# Fitting a helical minibinder to a Veillonella DUF3343 protein

How does a pair of helices cover a surface that is greasy in some places, charged in others, and elsewhere offers mostly backbone and small polar groups? That is the problem posed by this site on a DUF3343 domain-containing protein from Veillonella. The binder has to bury the nonpolar side chains without leaving their polar neighbours stranded. Every structure and outcome here comes from computational prediction, and none has been confirmed by experiment.

Target sequence: MLTTKPTLIITFPTTTQTMAAERCCEHHHLPGRLVPIPAILSAGCGLSWAADPSDKEGLLRAFADDGITYETVTVIDL

Starting binder, 82 residues: DDEEEEKKRKLVVETLKNMEKAIRSFEKEIEEKLEKLLELLENGKITLEKVKKILKNIEEEFKEFVEIIVRTTLRQIKEYLQ

The target presents a helix carrying T15, T16, M19, E22 and R23, strand residues R33 to P36 and L47, and a loop that includes S42 to G46. The binder's first helix runs past that loop toward T15, while its second lies across the target's M19 and the strand. Each round makes replacements in the reference, meaning the best binder so far, and is judged against it.

## Round 1: K21Y + F26W

The bottom line on K21Y + F26W is that predicted binding is unaffected. In the first helix, K21 lies against target C45 and G46, and the tyrosine keeps only G46. F26 touches target T15 and M19, and the tryptophan keeps only T15. The bigger rings find no new partners, so we keep the starting design.

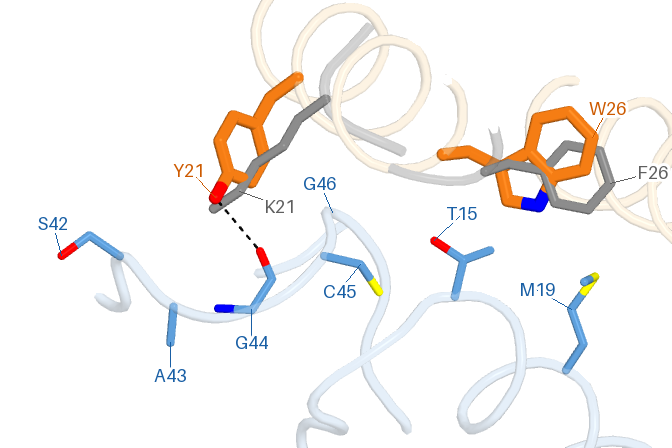
K21Y + F26W near target T15, M19 and the S42 to G46 loop, with old side chains gray, new ones orange and target residues blue. Only one of the repeated predictions is pictured each time, with dashes for its possible hydrogen bonds; a bond that most other predictions lack is treated as absent in the text.

## Round 2: K8E + A22D

What K8E + A22D produces in the model is unaltered binding. Binder position 8 has no lasting contact either way. A22 makes a backbone-to-backbone hydrogen bond with target C45, whereas the aspartate rests on C45 and bonds to the G46 backbone. Binder N18 meanwhile loses its bond to target I37. This looks like an even trade, and the reference stays.

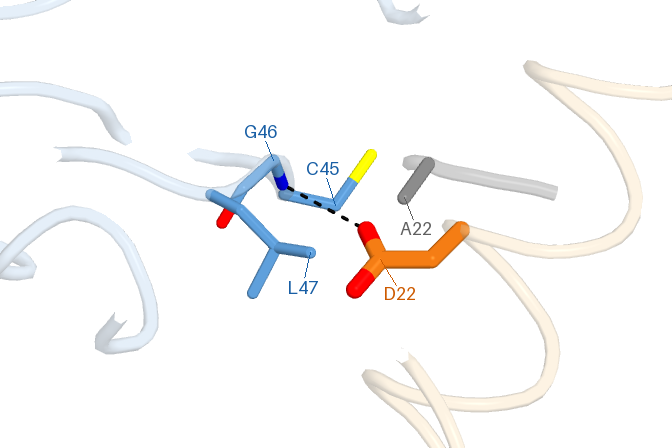
A22D beside target C45, G46 and L47.

## Round 3: N18T

In terms of predicted binding, N18T is an improvement over the reference. The asparagine, in the first helix, hydrogen-bonds to the backbone of target I37. Threonine gives that up and settles against target P36 and G46, while binder E29 picks up a bond to target T15. A compact side chain with a methyl group probably suits the proline and glycine surface better than an amide, which is costly to pull out of water. T18 is carried forward.

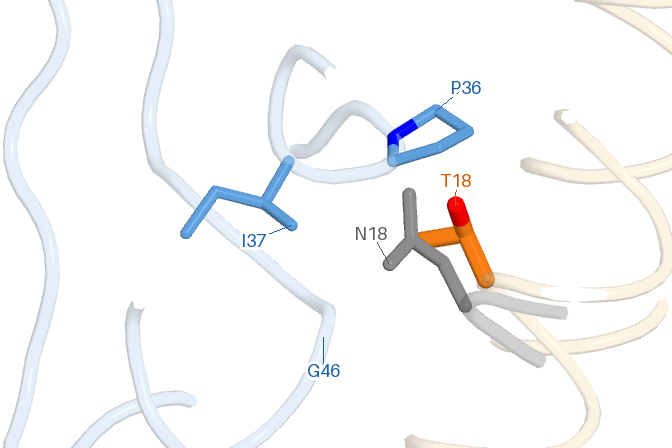
N18T with target P36, I37 and G46.

## Round 4: E29N

E29N appears strongly detrimental to predicted binding. E29, in the first helix, lies against target T14 and T15 and hydrogen-bonds to both the backbone and side chains of T15 and T16. Asparagine retains only a bond to T15. These threonines sit at the start of a target helix, where free backbone NH groups and the helix dipole generally favor a carboxylate. The shorter, neutral amide presumably lacks both the reach and the charge, and E29 stays.

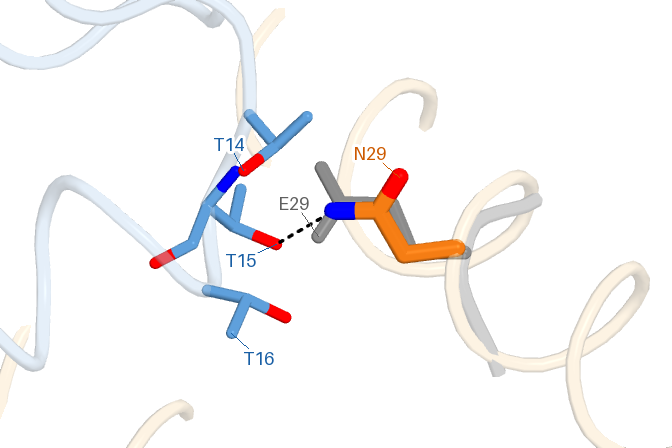
E29N at target T14, T15 and T16.

## Round 5: E29D + R75L

For E29D + R75L, the bottom line is poorer predicted binding. Aspartate preserves the charge and the backbone bonds to target T15 and T16, but loses the T14 contact and the bond to the T15 side chain. In the second helix, R75 lies along target R33 despite their like charges. Leucine leaves that contact, and the salt bridge from binder E79 to R33 goes too. Either replacement could account for the loss, and neither is kept.

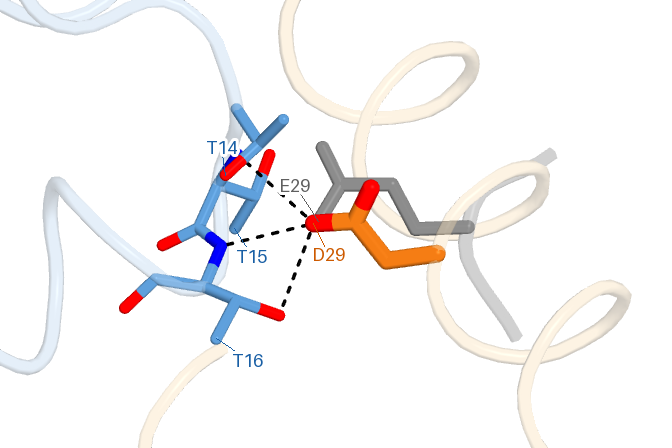
E29D at target T14, T15 and T16.

## Round 6: E14Q + E29Q

What the model gives for E14Q + E29Q is weaker binding. Binder residue 14 touches target A39 before and after. Q29 has glutamate's length and still bonds to the backbone of target T15 and T16, but it no longer nestles against T14 and T15 or bonds to the T15 side chain. Binder F65 also slips off target M19. I suspect the missing charge at 29, although the paired replacement cannot prove it. The reference is unchanged.

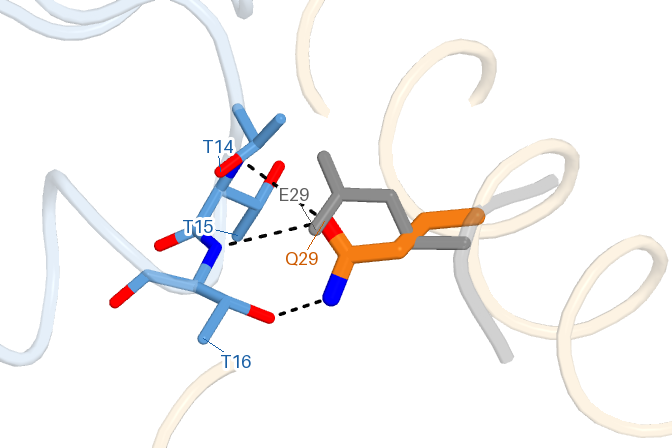
E29Q at target T14, T15 and T16.

## Round 7: R9L + E61R

R9L + E61R is a step up from the reference in computed binding. Binder position 9 stays clear of the target. In the second helix, arginine at 61 rests on target M19 as the glutamate did, and now brings a like charge near target R23. Further along, binder T72 shifts from target L34 to V35 and P36. These contacts don't readily explain the gain, and we cannot assign it to either replacement. Both are carried forward.

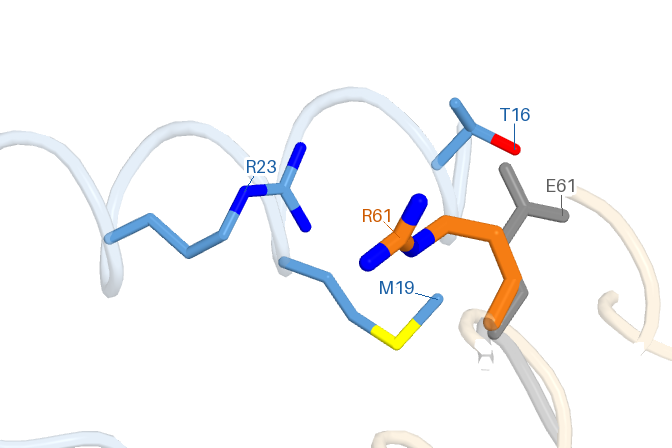
E61R near target T16, M19 and R23.

## Round 8: T72V + E79D

T72V + E79D looks beneficial to binding in the prediction. T72, in the second helix, sits on target V35, P36 and L47. Valine has nearly the same shape, with a methyl in place of the hydroxyl, and adds L34 to that set. The shorter D79 gives up the salt bridge to target R33 and only grazes it. A fully nonpolar residue on a nonpolar patch is the likelier source of the gain, though it is not tested alone. Both replacements enter the reference.

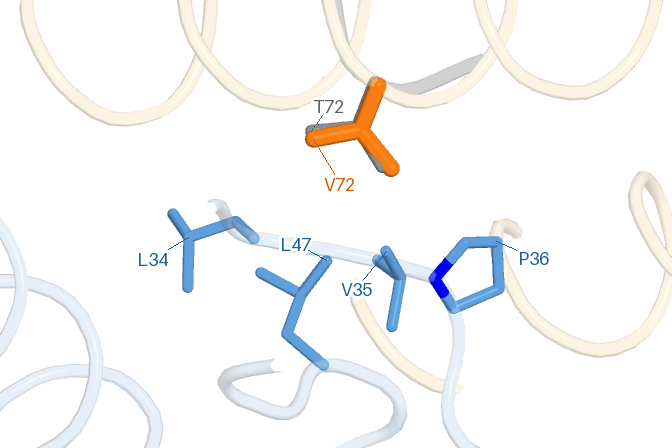
T72V against target L34, V35, P36 and L47.

## Round 9: E42K + E67L

The bottom line on E42K + E67L is no real change in predicted binding. Binder position 42, in the first helix, reverses its charge, and 67, in the second, turns nonpolar. Neither has a persistent target contact before or after, and the pair is not adopted.

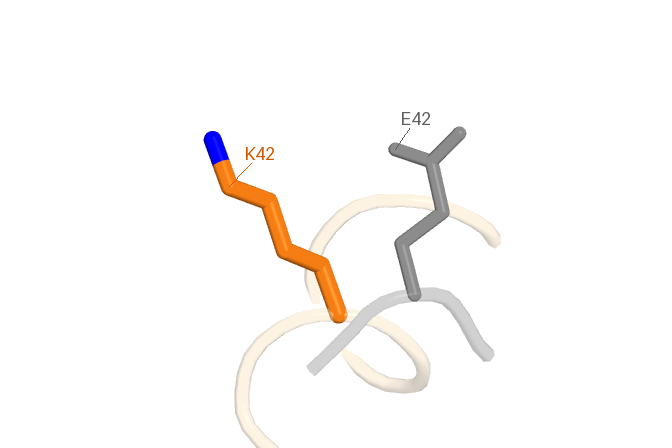
E42K, with no target residue close enough to draw.

## Round 10: K10R

K10R produces much the same modelled binding. It swaps one positive side chain for another early in the first helix, and neither engages the target. The reference keeps its lysine.

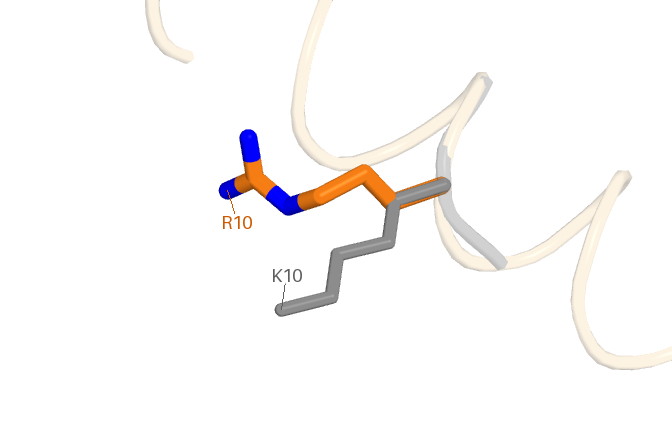
K10R, with no target residue near enough to show.

## Round 11: E64Q + V72R

In predicted binding, E64Q + V72R is a long step backward. The model no longer places the binder with confidence, so there are no new contacts to read. In the reference, E64 lies on target M19 and forms a salt bridge with R23, while V72 covers the nonpolar strand patch. Glutamine cannot make that salt bridge, and arginine would push a long, charged group into the space valine fills. Either could do harm, and both are dropped.

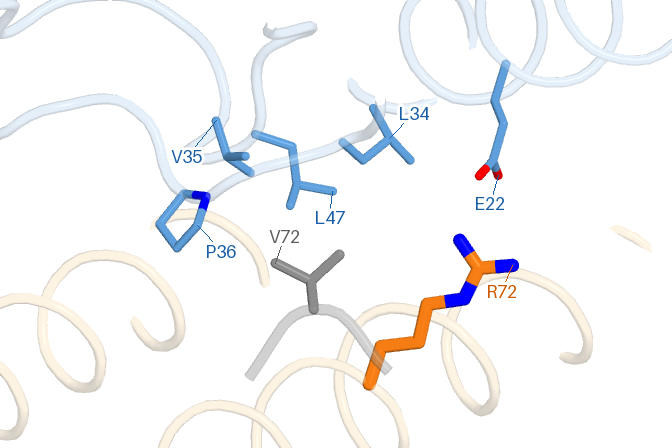
V72R, with the variant laid onto the earlier design's pose, near target E22, L34, V35, P36 and L47.

## Round 12: E67L

E67L on its own appears inconsequential for predicted binding. Again, neither side chain at this second-helix position holds on to the target. Read alongside round 9, this suggests that E42K is also neutral, with no hidden cancellation in that pair. E67 remains.

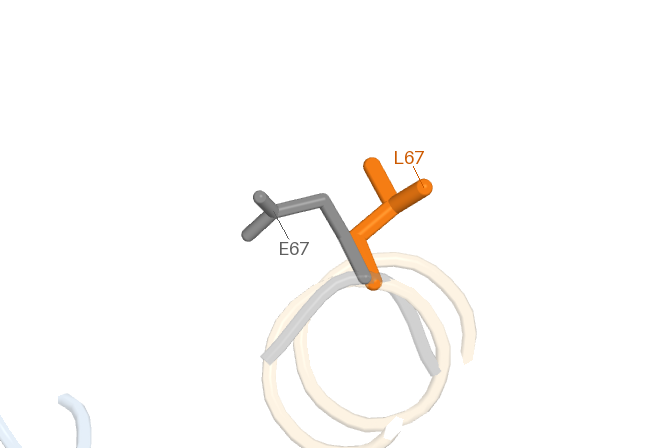
E67L, with no target residue within drawing distance.

## Round 13: E29K

The bottom line on E29K is far poorer predicted binding. The glutamate's whole network with target T14, T15 and T16 disappears, and lysine merely brushes T16. An amine cannot accept hydrogen bonds from backbone NH groups when protonated, and its positive charge should oppose this end of the helix dipole. That fits the earlier variants at 29, and we retain glutamate.

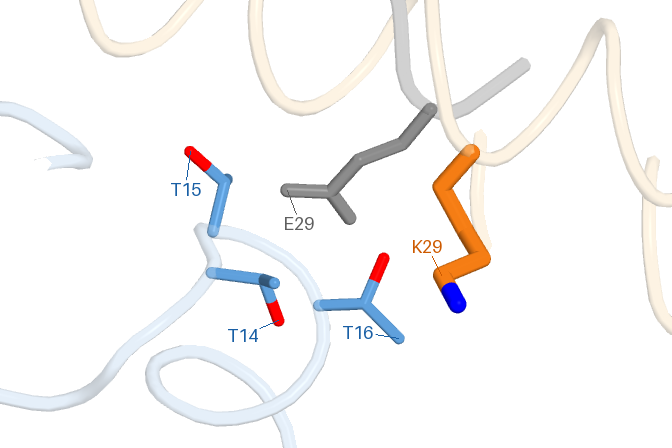
E29K at target T14, T15 and T16.

## Round 14: R61Y

What R61Y produces is weaker computed binding. Tyrosine keeps the arginine's contact with target M19, removes the like charge near R23, and both touches and hydrogen-bonds to target T16. That sounds attractive, but binder F26 loses its contact with target M19. The ring may be disturbing the packing around the methionine, at a cost its new contacts do not repay. R61 stays.

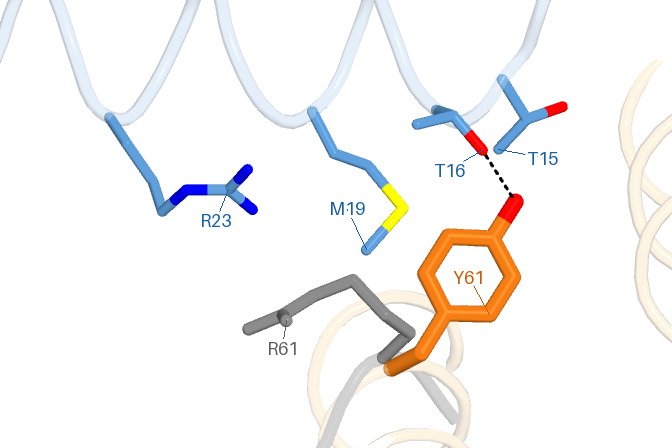
R61Y among target T15, T16, M19 and R23.

## Round 15: N57E

As far as predicted binding goes, N57E is neither a gain nor a loss. It adds a negative charge to the second helix at a position where neither residue finds a steady partner on the target. The reference stands.

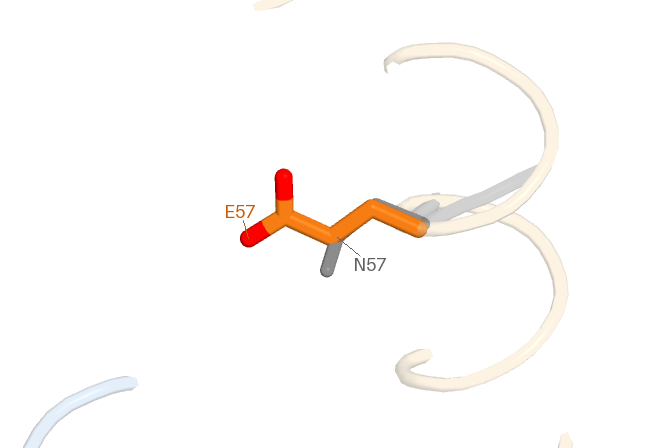
N57E, with no target residue close enough to include.

## Round 16: E14Q + D79E

E14Q + D79E seems to make little difference to modelled binding. Binder residue 14 goes from skimming target A39 to resting on it. E79 restores the salt bridge with target R33, and binder R75 gains a bond to the backbone of target L34. The bridge brings no evident benefit, perhaps because water competes for it at the edge of the site. The result also points toward V72 in round 8 and Q29 in round 6 as the influential replacements, without isolating either. We keep the reference.

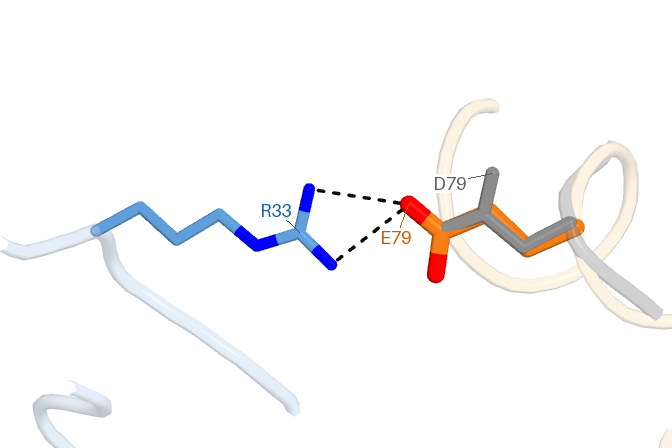
D79E beside target R33.

## Round 17: L11A + R75Q

The bottom line on L11A + R75Q is a large drop in predicted binding, and the model cannot settle on a reliable arrangement of the complex. Binder L11 has no lasting target contact, though shrinking it could loosen the binder's own packing. R75 lies along target R33, and arginines can stack despite their charge. Both variants that remove R75 fare worse, but each carries another replacement, so its importance remains an inference. Neither change is kept.

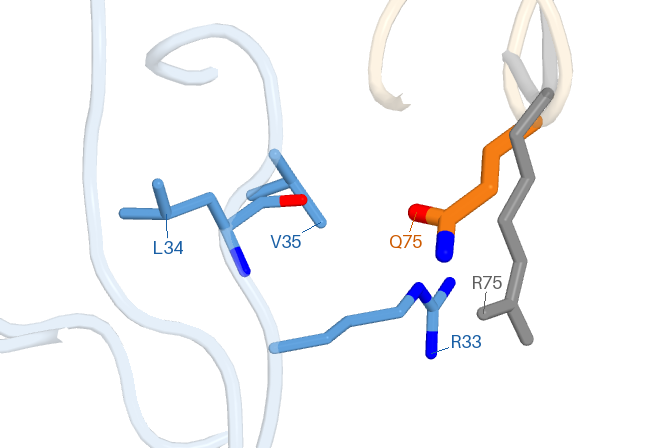
R75Q, with the variant laid onto the earlier design's pose, near target R33, L34 and V35.

## Round 18: S25T + F65V

S25T + F65V yields weaker binding in the model. In the first helix, S25 hydrogen-bonds to target T15 and touches C45, and threonine keeps only the C45 contact. In the second, F65 spans target T15 and M19, and valine reaches only M19. Binder E29 also loses its bond to the T15 side chain. The shared theme is a looser grip on T15, which new contacts by binder A22 and I68 apparently do not offset. The pair is set aside.

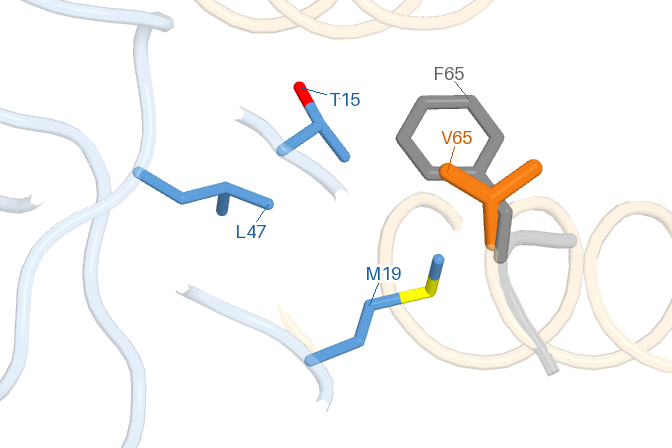
F65V near target T15, M19 and L47.

## Round 19: K21Q + I30V

In terms of predicted binding, K21Q + I30V is level with the reference. K21 by now only skims the target loop from S42 to C45. Glutamine bonds to the backbone of target G44 and lies against G46, while binder position 30 stays off the target throughout. As in round 1, position 21 seems tolerant, and the reference is retained.

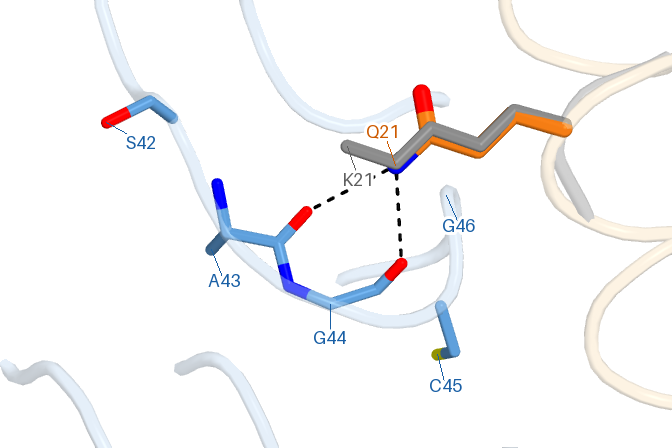
K21Q along the target loop from S42 to G46.

## The resulting design

The best design is the one from round 8, which carries R9L + N18T + E61R + T72V + E79D. It is predicted to bind far better than the starting design, and its interface is modelled with confidence.

Final binder sequence: DDEEEEKKLKLVVETLKTMEKAIRSFEKEIEEKLEKLLELLENGKITLEKVKKILKNIEERFKEFVEIIVRVTLRQIKDYLQ

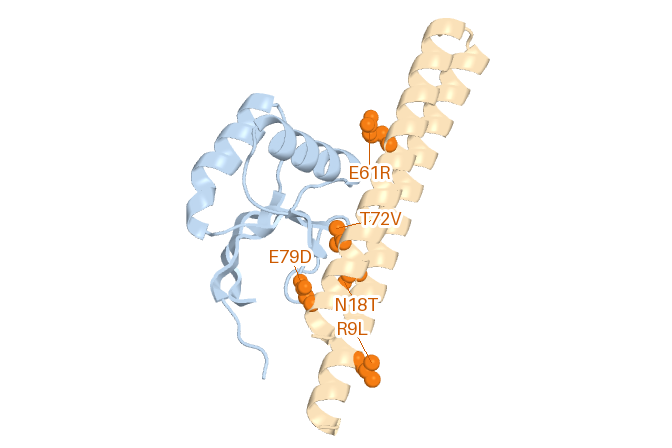
The whole final complex, with the target pale blue, the binder pale orange and side chains that differ from the start as orange spheres.

## What this target wants from a binder

Most clearly, the predictions favor glutamate at binder position 29, facing target T14, T15 and T16. Both length and negative charge seem to matter, since every variant that shortens, neutralizes or reverses it does worse. Around it, the favored design keeps S25 bonded to target T15, with the F26 and F65 rings covering T15 and M19.

Against the target strands, the predictions favor compact side chains that offer nonpolar surface: threonine at 18 on target P36 and G46, and probably valine at 72 on target L34, V35, P36 and L47. The binder's own M19 and I68 complete that packing. At the rim, it is prudent to keep binder E64 and R71 paired with target R23 and E22, and R75 alongside target R33, although none is tested alone. Arginine is preferred to tyrosine at 61.

The things to avoid are any loosening of the hold on target T15 and, more tentatively, a bulky charge at 72 or a smaller residue at binder position 11. Extra polar contacts from positions 21 and 79 bring no predicted gain, and neither do replacements at 10, 42, 57 and 67, away from the interface.